# Substitutions in a minibinder against an NmrA family protein

Our target is an NmrA family NAD(P)-binding protein from Burkholderia ubonensis.

Target sequence: DAPFAIGRVQGEIDRLVTGSGVAYTITRPNCFMQNFANFYADMIRAGALYLPQGDGKVSFVDVRDIAAVNAAILQRPDEHAGRTYDVTGGEALSNADVTARIGAALGRKIDYVAVSDDAAIASMRDAGMDAWSIDTLMSLSRLIAAGHAAAVSADVRTLLGRAPIAFERFVEDYVGSWR

Starting binder sequence: MSKKFKKIAKEVKKLVKEEPGNGFYIINIKEIQEKLDRAEKSAKKAEHLVIIYPPGKTLVFIVEEEE

Predicted starting complex, target first:
């Protein structure tokens, strides 16, 4: 089961490519650890992360592992022809888990506040986000809240010969983003 | 690129462009091998689609041997 549902365009690409006889490889990364260090960093610095994701867990993946997996594929494309890989971190974490770990590294409390869908939509509209982007982000958030992003895959281990980068290592490397 | 591969790549490019945030890219395999410090010519004639589905996006890379 993929970390996220496949949209219409992705489904059409999958059908076209898998039926074609051309050589392909698909990777499906889960949500990026780095989103906490860029898109959400201001909220975390202010002491609270507000997302419409309930208590859903996500096997957040470090983008450095996404890069490393795709580099490994590009080194030997023929060995990966026709394969689909799920690129995840090594553990599923809720946003409360994430804020607790970041807070521990900072030596201060960082709260997670599960906001309503309507509050999140209103906030995105007020920030000037277009309807398509709002719909996309809400669809992702609903999948997370429903528990559909929690699966942990062995594919990083298989492809790289090592465990995925741990969330604590990501926090150590990126702690400057929240100070 | 073979004719079949070019046809499929063209159709994939059309689909990728239907939604904002998607990307379609061409990668020269020799350039990648040089950066990854490969010891031998194991990446031969590699017409390959590398498709990445991050949350809410599609990124497609056409991998080709030099041309």
């Amino acid at each position: 089961d993929a970390p996220f549902a496949i949209g219409r365009v992705q489904g059409e690409i999958d059908r076209l490519v898998t039926g074609s006889g051309v050589a392909y490889t698909i990777t499906r990364p889960n949500c990026f650890m780095q989103n906490f260090a860029n898109f959400y960093a201001d909220m975390i610095r202010a002491g609270a992360l507000y997302l419409p994701q309930g208590d859903g867990k996500v096997s957040f993946v470090d983008v450095r592992d996404i890069a490393a997996v795709n580099a490994a594929i590009l080194q030997r494309p023929d060995e990966h022809a026709g394969r689909t890989y799920d690129v995840t971190g090594g553990e599923a974490l809720s946003n409360a888990d994430v804020t607790a770990r970041i807070g521990a590294a900072l030596g201060r409390k960082i709260d997670y506040v599960a906001v309503s869908d309507d509050a999140a939509i209103a906030s995105m509209r007020d920030a000037g986000m277009d309807a398509w982007s709002i719909d996309t982000l809400m669809s992702l958030s609903r999948l997370i809240a429903a528990g559909h992003a929690a699966a942990v895959s062995a594919d990083v281990r298989t492809l790289l010969g090592r465990a995925p980068i741990a969330f604590e290592r990501f926090v150590e490397d990126y702690v400057g983003s929240w100070r | 690129m073979s004719k079949k591969f070019k046809k499929i790549a063209k159709e994939v490019k059309k689909l990728v462009k239907e939604e904002p945030g998607n990307g379609f890219y061409i990668i020269n395999i020799k350039e990648i091998q040089e950066k990854l410090d490969r010891a031998e010519k194991s990446a031969k004639k590699a017409e390959h689609l590398v498709i990445i589905y991050p949350p809410g996006k599609t990124l497609v890379f056409i991998v080709e041997e030099e041309e």

Every structure and binding effect we discuss comes from computer prediction, with nothing measured at the bench.

## Ile8Val

We begin in the binder's first helix, trimming Ile8, which rests against the target's Leu16, Ser20 and Val22, to valine. Predicted binding is essentially unchanged. Valine loses Leu16 but keeps the others, so that extra reach seems dispensable. The starting design remains our baseline, the best design so far.

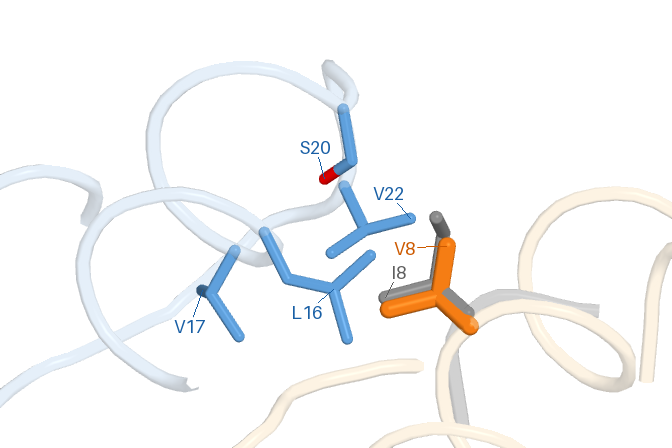
Ile8Val near target Leu16, Val17, Ser20 and Val22, with the old side chain gray, the new one orange and target residues blue. Throughout, dashed lines are the polar contacts of just the one model drawn; the description keeps to bonds found in a majority of the models.

## Leu36Ile

In the second helix, binder Leu36 lies against target Ala71, and this mutant makes it isoleucine. The substitution is predicted to be harmless. Isoleucine leaves Ala71 and only grazes Gln75, while binder Lys4 settles against target Val22. The Ala71 contact apparently matters little here, and we keep the baseline.

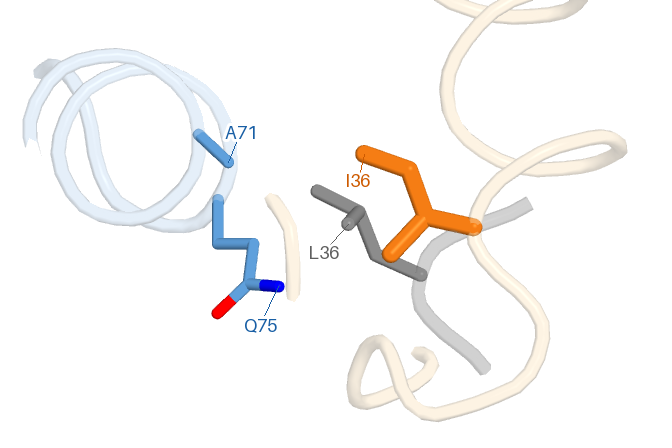
Leu36Ile beside target Ala71 and Gln75.

## Lys4Ala

Now take binder Lys4, which in the baseline just brushes target Ser20, Gly21 and Val22, and cut it to alanine. The prediction comes out about level. Alanine still skims Val22, and there was probably little to lose. Lysine stays.

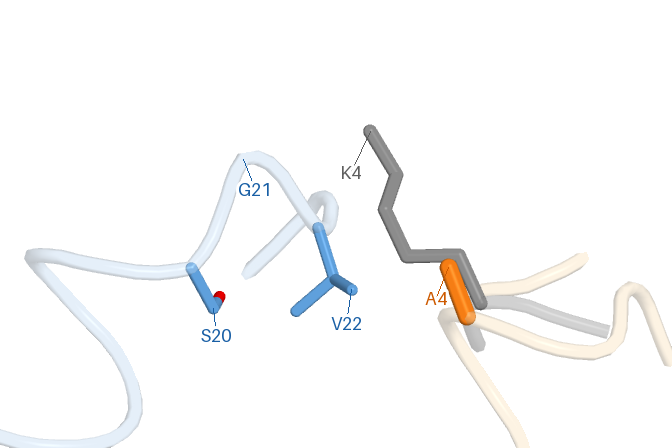
Lys4Ala with target Ser20, Gly21 and Val22.

## His48Phe and Val50Asn

Both substitutions fall in the binder's first strand. His48 hydrogen-bonds to target Thr25 and nestles against Ala23, Tyr24, Pro77 and Ala81, while Val50 lightly touches Thr25, Asn70, Ile73 and Leu74.

Predicted binding is reduced, and we discard the pair. The mutant cannot be placed reliably, so we have no new contacts to read. Phenylalanine lacks histidine's hydrogen-bonding groups, and asparagine brings a polar group near hydrophobic residues; either could be responsible.

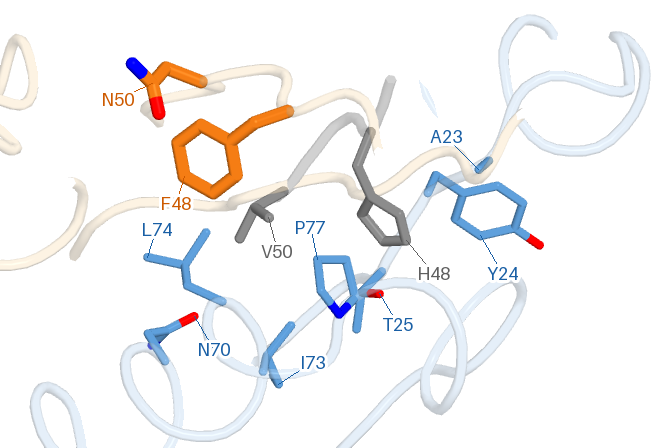
His48Phe and Val50Asn, overlaid on the baseline's pose, with target Ala23, Tyr24, Thr25, Asn70, Ile73, Leu74 and Pro77.

## Asn22Leu

Binder Asn22, in the loop between the helices, makes only glancing contact with target Val9. What happens if it becomes leucine? We get a large predicted gain and a new baseline.

The binder shifts its pose, and leucine sits against target Trp132, Ser133, Thr136 and Leu137. Binder Phe24, Tyr25 and Asn28 now reach target Phe39, Asn35 and Phe32, respectively. Some contacts go, including the salt bridge from binder Glu18 to target Arg8. Most likely, leucine anchors the loop on a largely hydrophobic patch and brings the second helix along.

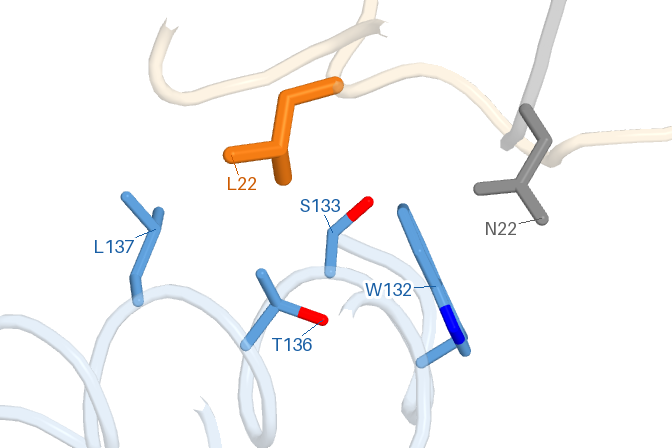
Asn22Leu, with the old binder laid onto the new pose, beside target Trp132, Ser133, Thr136 and Leu137.

## Phe24Pro

Near the start of that helix, binder Phe24 contacts target Phe39, Met129 and Leu137. This mutant puts proline there. It comes out ahead in the prediction and becomes the baseline.

Proline keeps only Phe39, so the contacts don't explain the gain. Proline often suits the first turn of a helix, and it may steady the backbone here.

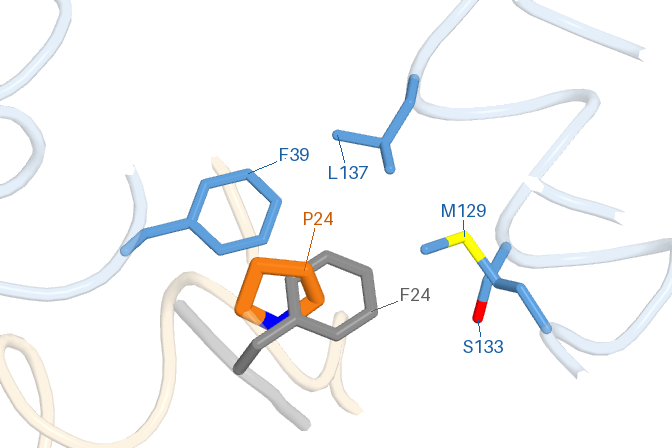
Phe24Pro with target Phe39, Met129, Ser133 and Leu137.

## Ile8Val with Leu22 and Pro24 in place

We return to binder Ile8, still against target Leu16, Ser20 and Val22, and try valine again. There is no appreciable predicted change. Valine retains only Val22, and binder Glu11 slips off target Leu16, suggesting that this edge of the interface is forgiving. The baseline stands.

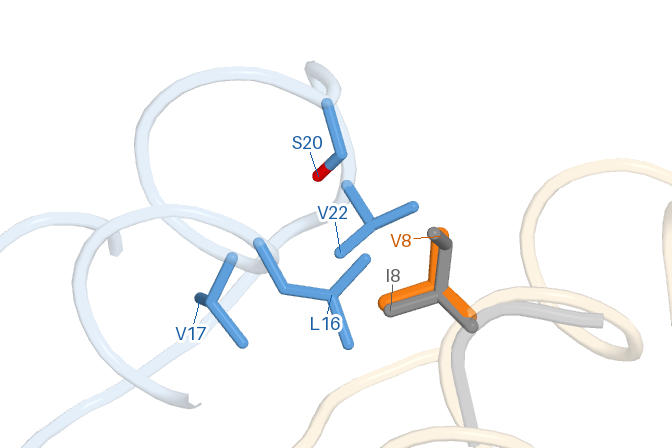
Ile8Val alongside target Leu16, Val17, Ser20 and Val22.

## Tyr53Leu

Next we put leucine in place of binder Tyr53, just past the first strand. The tyrosine lies against target Gln10, Asp14 and Ile26 and hydrogen-bonds to Asp14 and the Gln10 backbone. Its own backbone pairs with Thr27.

Predicted binding holds about steady, so tyrosine stays. Leucine gives up the bonds to Asp14 and Gln10, but keeps the backbone pairing and fits against Gln10, Ile26 and Arg28. Binder Pro54 and Thr58 pick up hydrogen bonds to Gln10. Perhaps these, together with the retained hydrophobic packing, compensate.

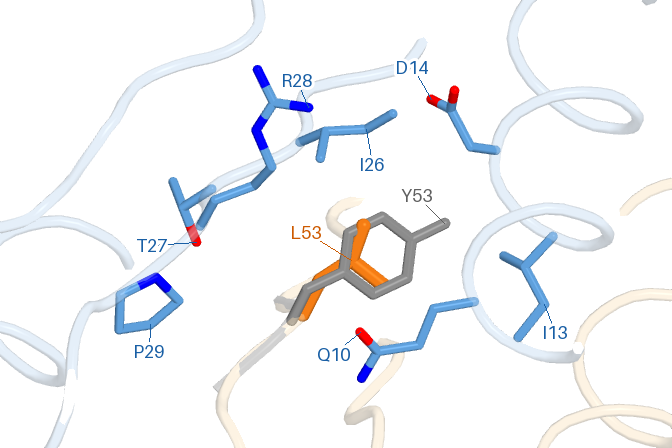
Tyr53Leu among target Gln10, Ile13, Asp14, Ile26, Thr27, Arg28 and Pro29.

## Glu19Met

Back in the loop between the helices, binder Glu19 leans on target Val9, and we swap it for methionine. This is predicted to be harmful, and glutamate stays. Methionine keeps Val9 and adds Ile6, so the contacts offer no explanation. An exposed loop position may simply prefer a charged residue.

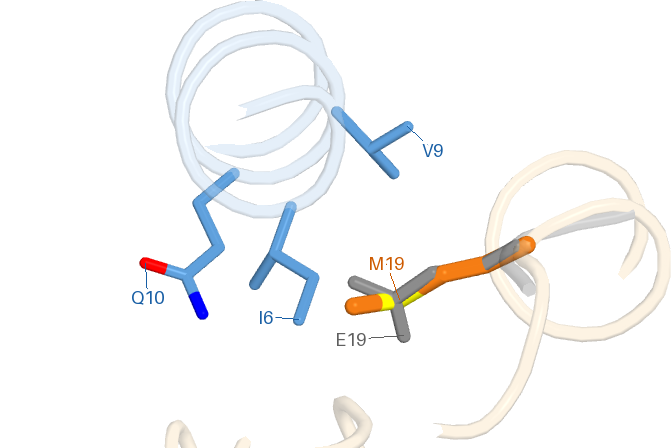
Glu19Met near target Ile6, Val9 and Gln10.

## Glu11Met

We make the same exchange at binder Glu11, which touches target Leu16 from the first helix. The prediction barely moves, and neither does our baseline. Methionine also touches Leu16, presumably doing what glutamate's carbon chain already did.

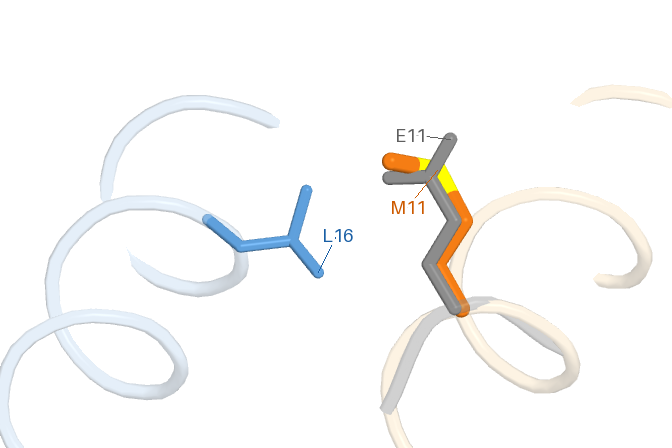
Glu11Met beside target Leu16.

## Pro20Lys and Ser42Thr

This mutant changes binder Pro20, a loop residue lying on target Trp132, and Ser42, which hydrogen-bonds to target Gln75 from the end of the second helix. Predicted binding is improved, and we carry both forward.

Lysine stays on Trp132, where its long chain may suit the aromatic face. Threonine keeps the Gln75 bond and adds another involving the backbone. Either could help, but we cannot divide the credit.

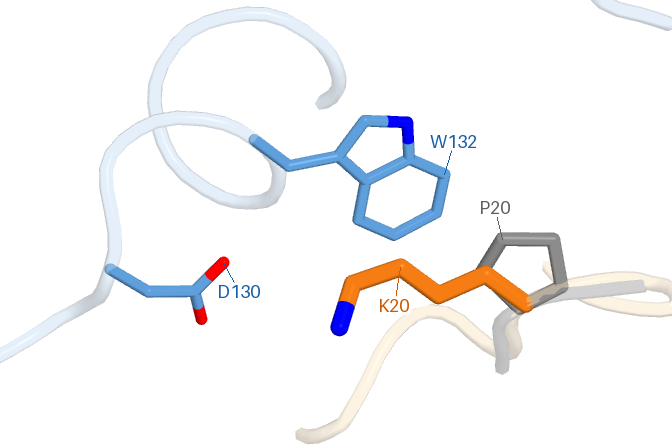
Pro20Lys, from the Pro20Lys and Ser42Thr mutant, with target Asp130 and Trp132.

## Tyr25Phe and Tyr53Gln

Here we replace a pair of binder tyrosines. Tyr25, in the second helix, contacts target Phe32, Asn35, Phe39, Leu137 and Leu140. Tyr53 has its earlier contacts, plus Ile13. The result is a predicted loss, so neither substitution is kept.

Phenylalanine loses Phe32. Glutamine holds on to Gln10 and the Thr27 backbone but lets go of Ile13, Asp14 and Ile26. Thinner hydrophobic packing is a plausible cause, though this mutant cannot tell us which site matters.

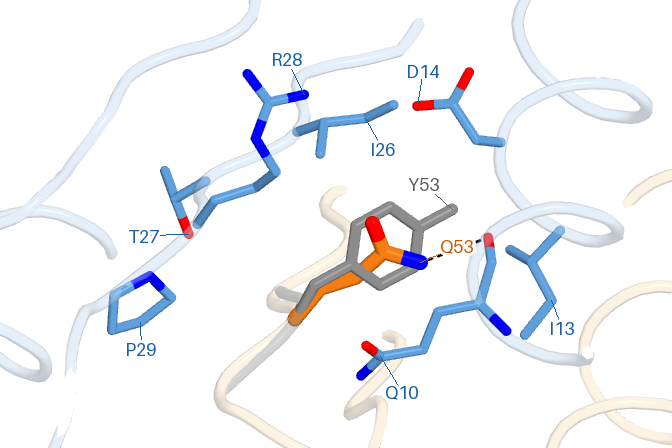
Tyr53Gln, from the Tyr25Phe and Tyr53Gln mutant, with target Gln10, Ile13, Asp14, Ile26, Thr27, Arg28 and Pro29.

## Ile51Ser

Binder Ile51 pairs its strand backbone with target Thr25 and Thr27, and its side chain meets Ile13, Val17 and Ile26. With serine there, the mutant comes out far behind in the prediction and is dropped.

The backbone bonds survive, but the side-chain packing vanishes. Strand pairing alone appears insufficient: a small polar residue probably leaves this hydrophobic patch uncovered.

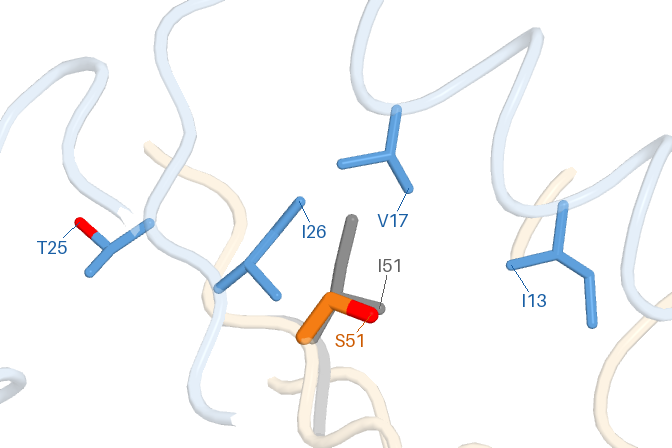
Ile51Ser with target Ile13, Val17, Thr25 and Ile26.

## Ile8Val and Lys35Arg

We shorten binder Ile8 again, at target Leu16, Ser20 and Val22, and also change Lys35, which touches target Ala67 from the second helix, to arginine. Together they are predicted to be harmful, and the baseline holds.

Valine keeps only Val22, arginine still touches Ala67, and binder Ile27 loses target Asn38. Since valine was tolerated on earlier baselines, we might suspect the bulkier arginine, but it has not been tested alone.

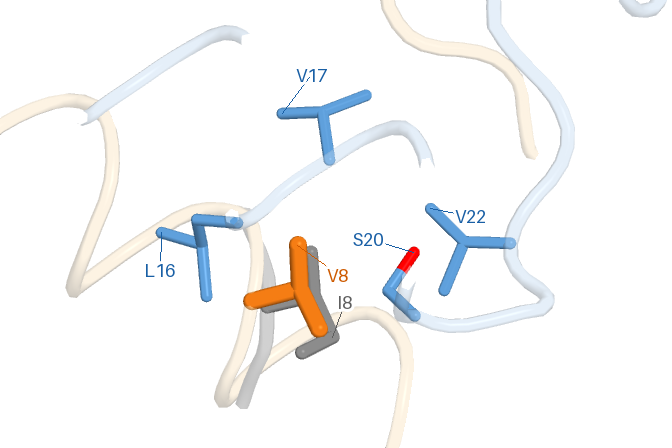
Ile8Val, from the Ile8Val and Lys35Arg mutant, near target Leu16, Val17, Ser20 and Val22.

## Tyr53Gln

Now glutamine alone replaces binder Tyr53, with its contacts to target Gln10, Ile13, Asp14, Ile26 and Thr27. Predicted binding is reduced, and we keep tyrosine.

Again Ile13, Asp14 and Ile26 are lost, and binder Glu18 also ends up near the like-charged target Glu12. So this substitution carries a cost without Tyr25Phe. Recall that leucine, on an earlier baseline, also lacked the Asp14 bond yet was tolerated. It kept Ile26, which suggests that hydrophobic packing matters more than that bond.

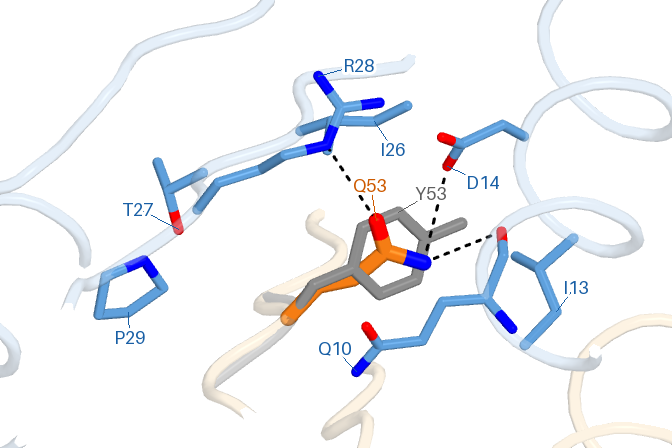
Tyr53Gln among target Gln10, Ile13, Asp14, Ile26, Thr27, Arg28 and Pro29.

## Ala39Pro and Pro54Tyr

Binder Ala39 faces target Ala71 from within the second helix, and loop residue Pro54 rests on target Pro29 and Phe32. Making them proline and tyrosine, respectively, brings a large predicted loss, so we set both aside.

Pro39 makes no consistent target contact. Tyr54 keeps the old partners and adds Ile66 and a backbone hydrogen bond to Gln10. Elsewhere, binder Tyr25 loses target Phe32 and Leu140, and binder Asn28 loses its bond to target Asn35. Proline may distort the helix, or tyrosine may crowd it; we cannot separate the effects.

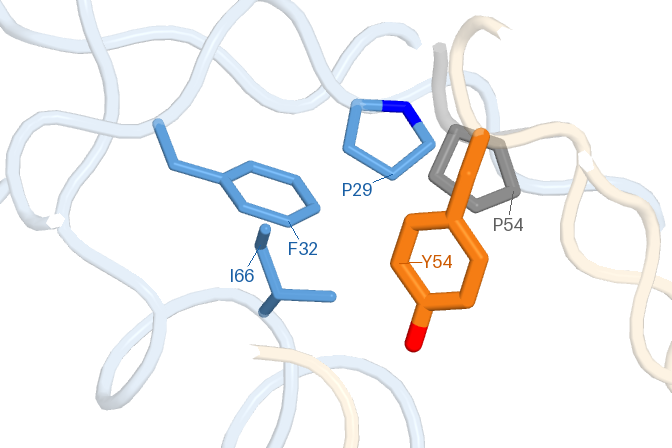
Pro54Tyr, from the Ala39Pro and Pro54Tyr mutant, with target Pro29, Phe32 and Ile66.

## What this target wants

Our best design carries Pro20Lys, Asn22Leu, Phe24Pro and Ser42Thr. Its predicted binding is greatly improved over the start, and its interface is modelled with confidence.

Final binder sequence: MSKKFKKIAKEVKKLVKEEKGLGPYIINIKEIQEKLDRAEKTAKKAEHLVIIYPPGKTLVFIVEEEE

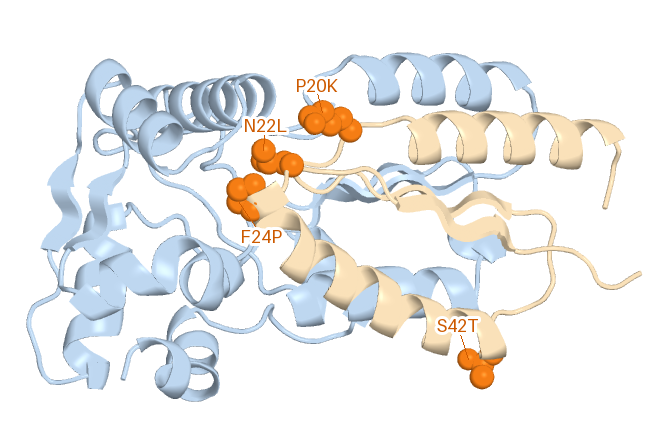
The whole final complex, with the target pale blue, the binder pale orange and side chains that differ from the start as orange spheres.

The predictions favor a binder strand paired with target Ala23, Thr25 and Thr27 and backed by hydrophobic side chains. On the binder, that means isoleucine at 51, covering target Ile13, Val17 and Ile26, and tyrosine or leucine at 53, reaching target Ile26. They also favor leucine at binder position 22, against target Trp132 and Leu137, and proline at 24, opening the helix from which Tyr25 meets target Phe32 and Phe39. Lys20 and Thr42 are supported as a pair, while positions 4, 8, 11 and 36 tolerate the single substitutions tried.

The predictions argue against serine at binder position 51, glutamine at 53 and methionine at 19. They also disfavor Phe48 with Asn50, Val8 with Arg35, and especially Pro39 with Tyr54, though only as combinations. Above all, they favor covering the target's hydrophobic patches at Ile26 and Trp132 while keeping the strand paired.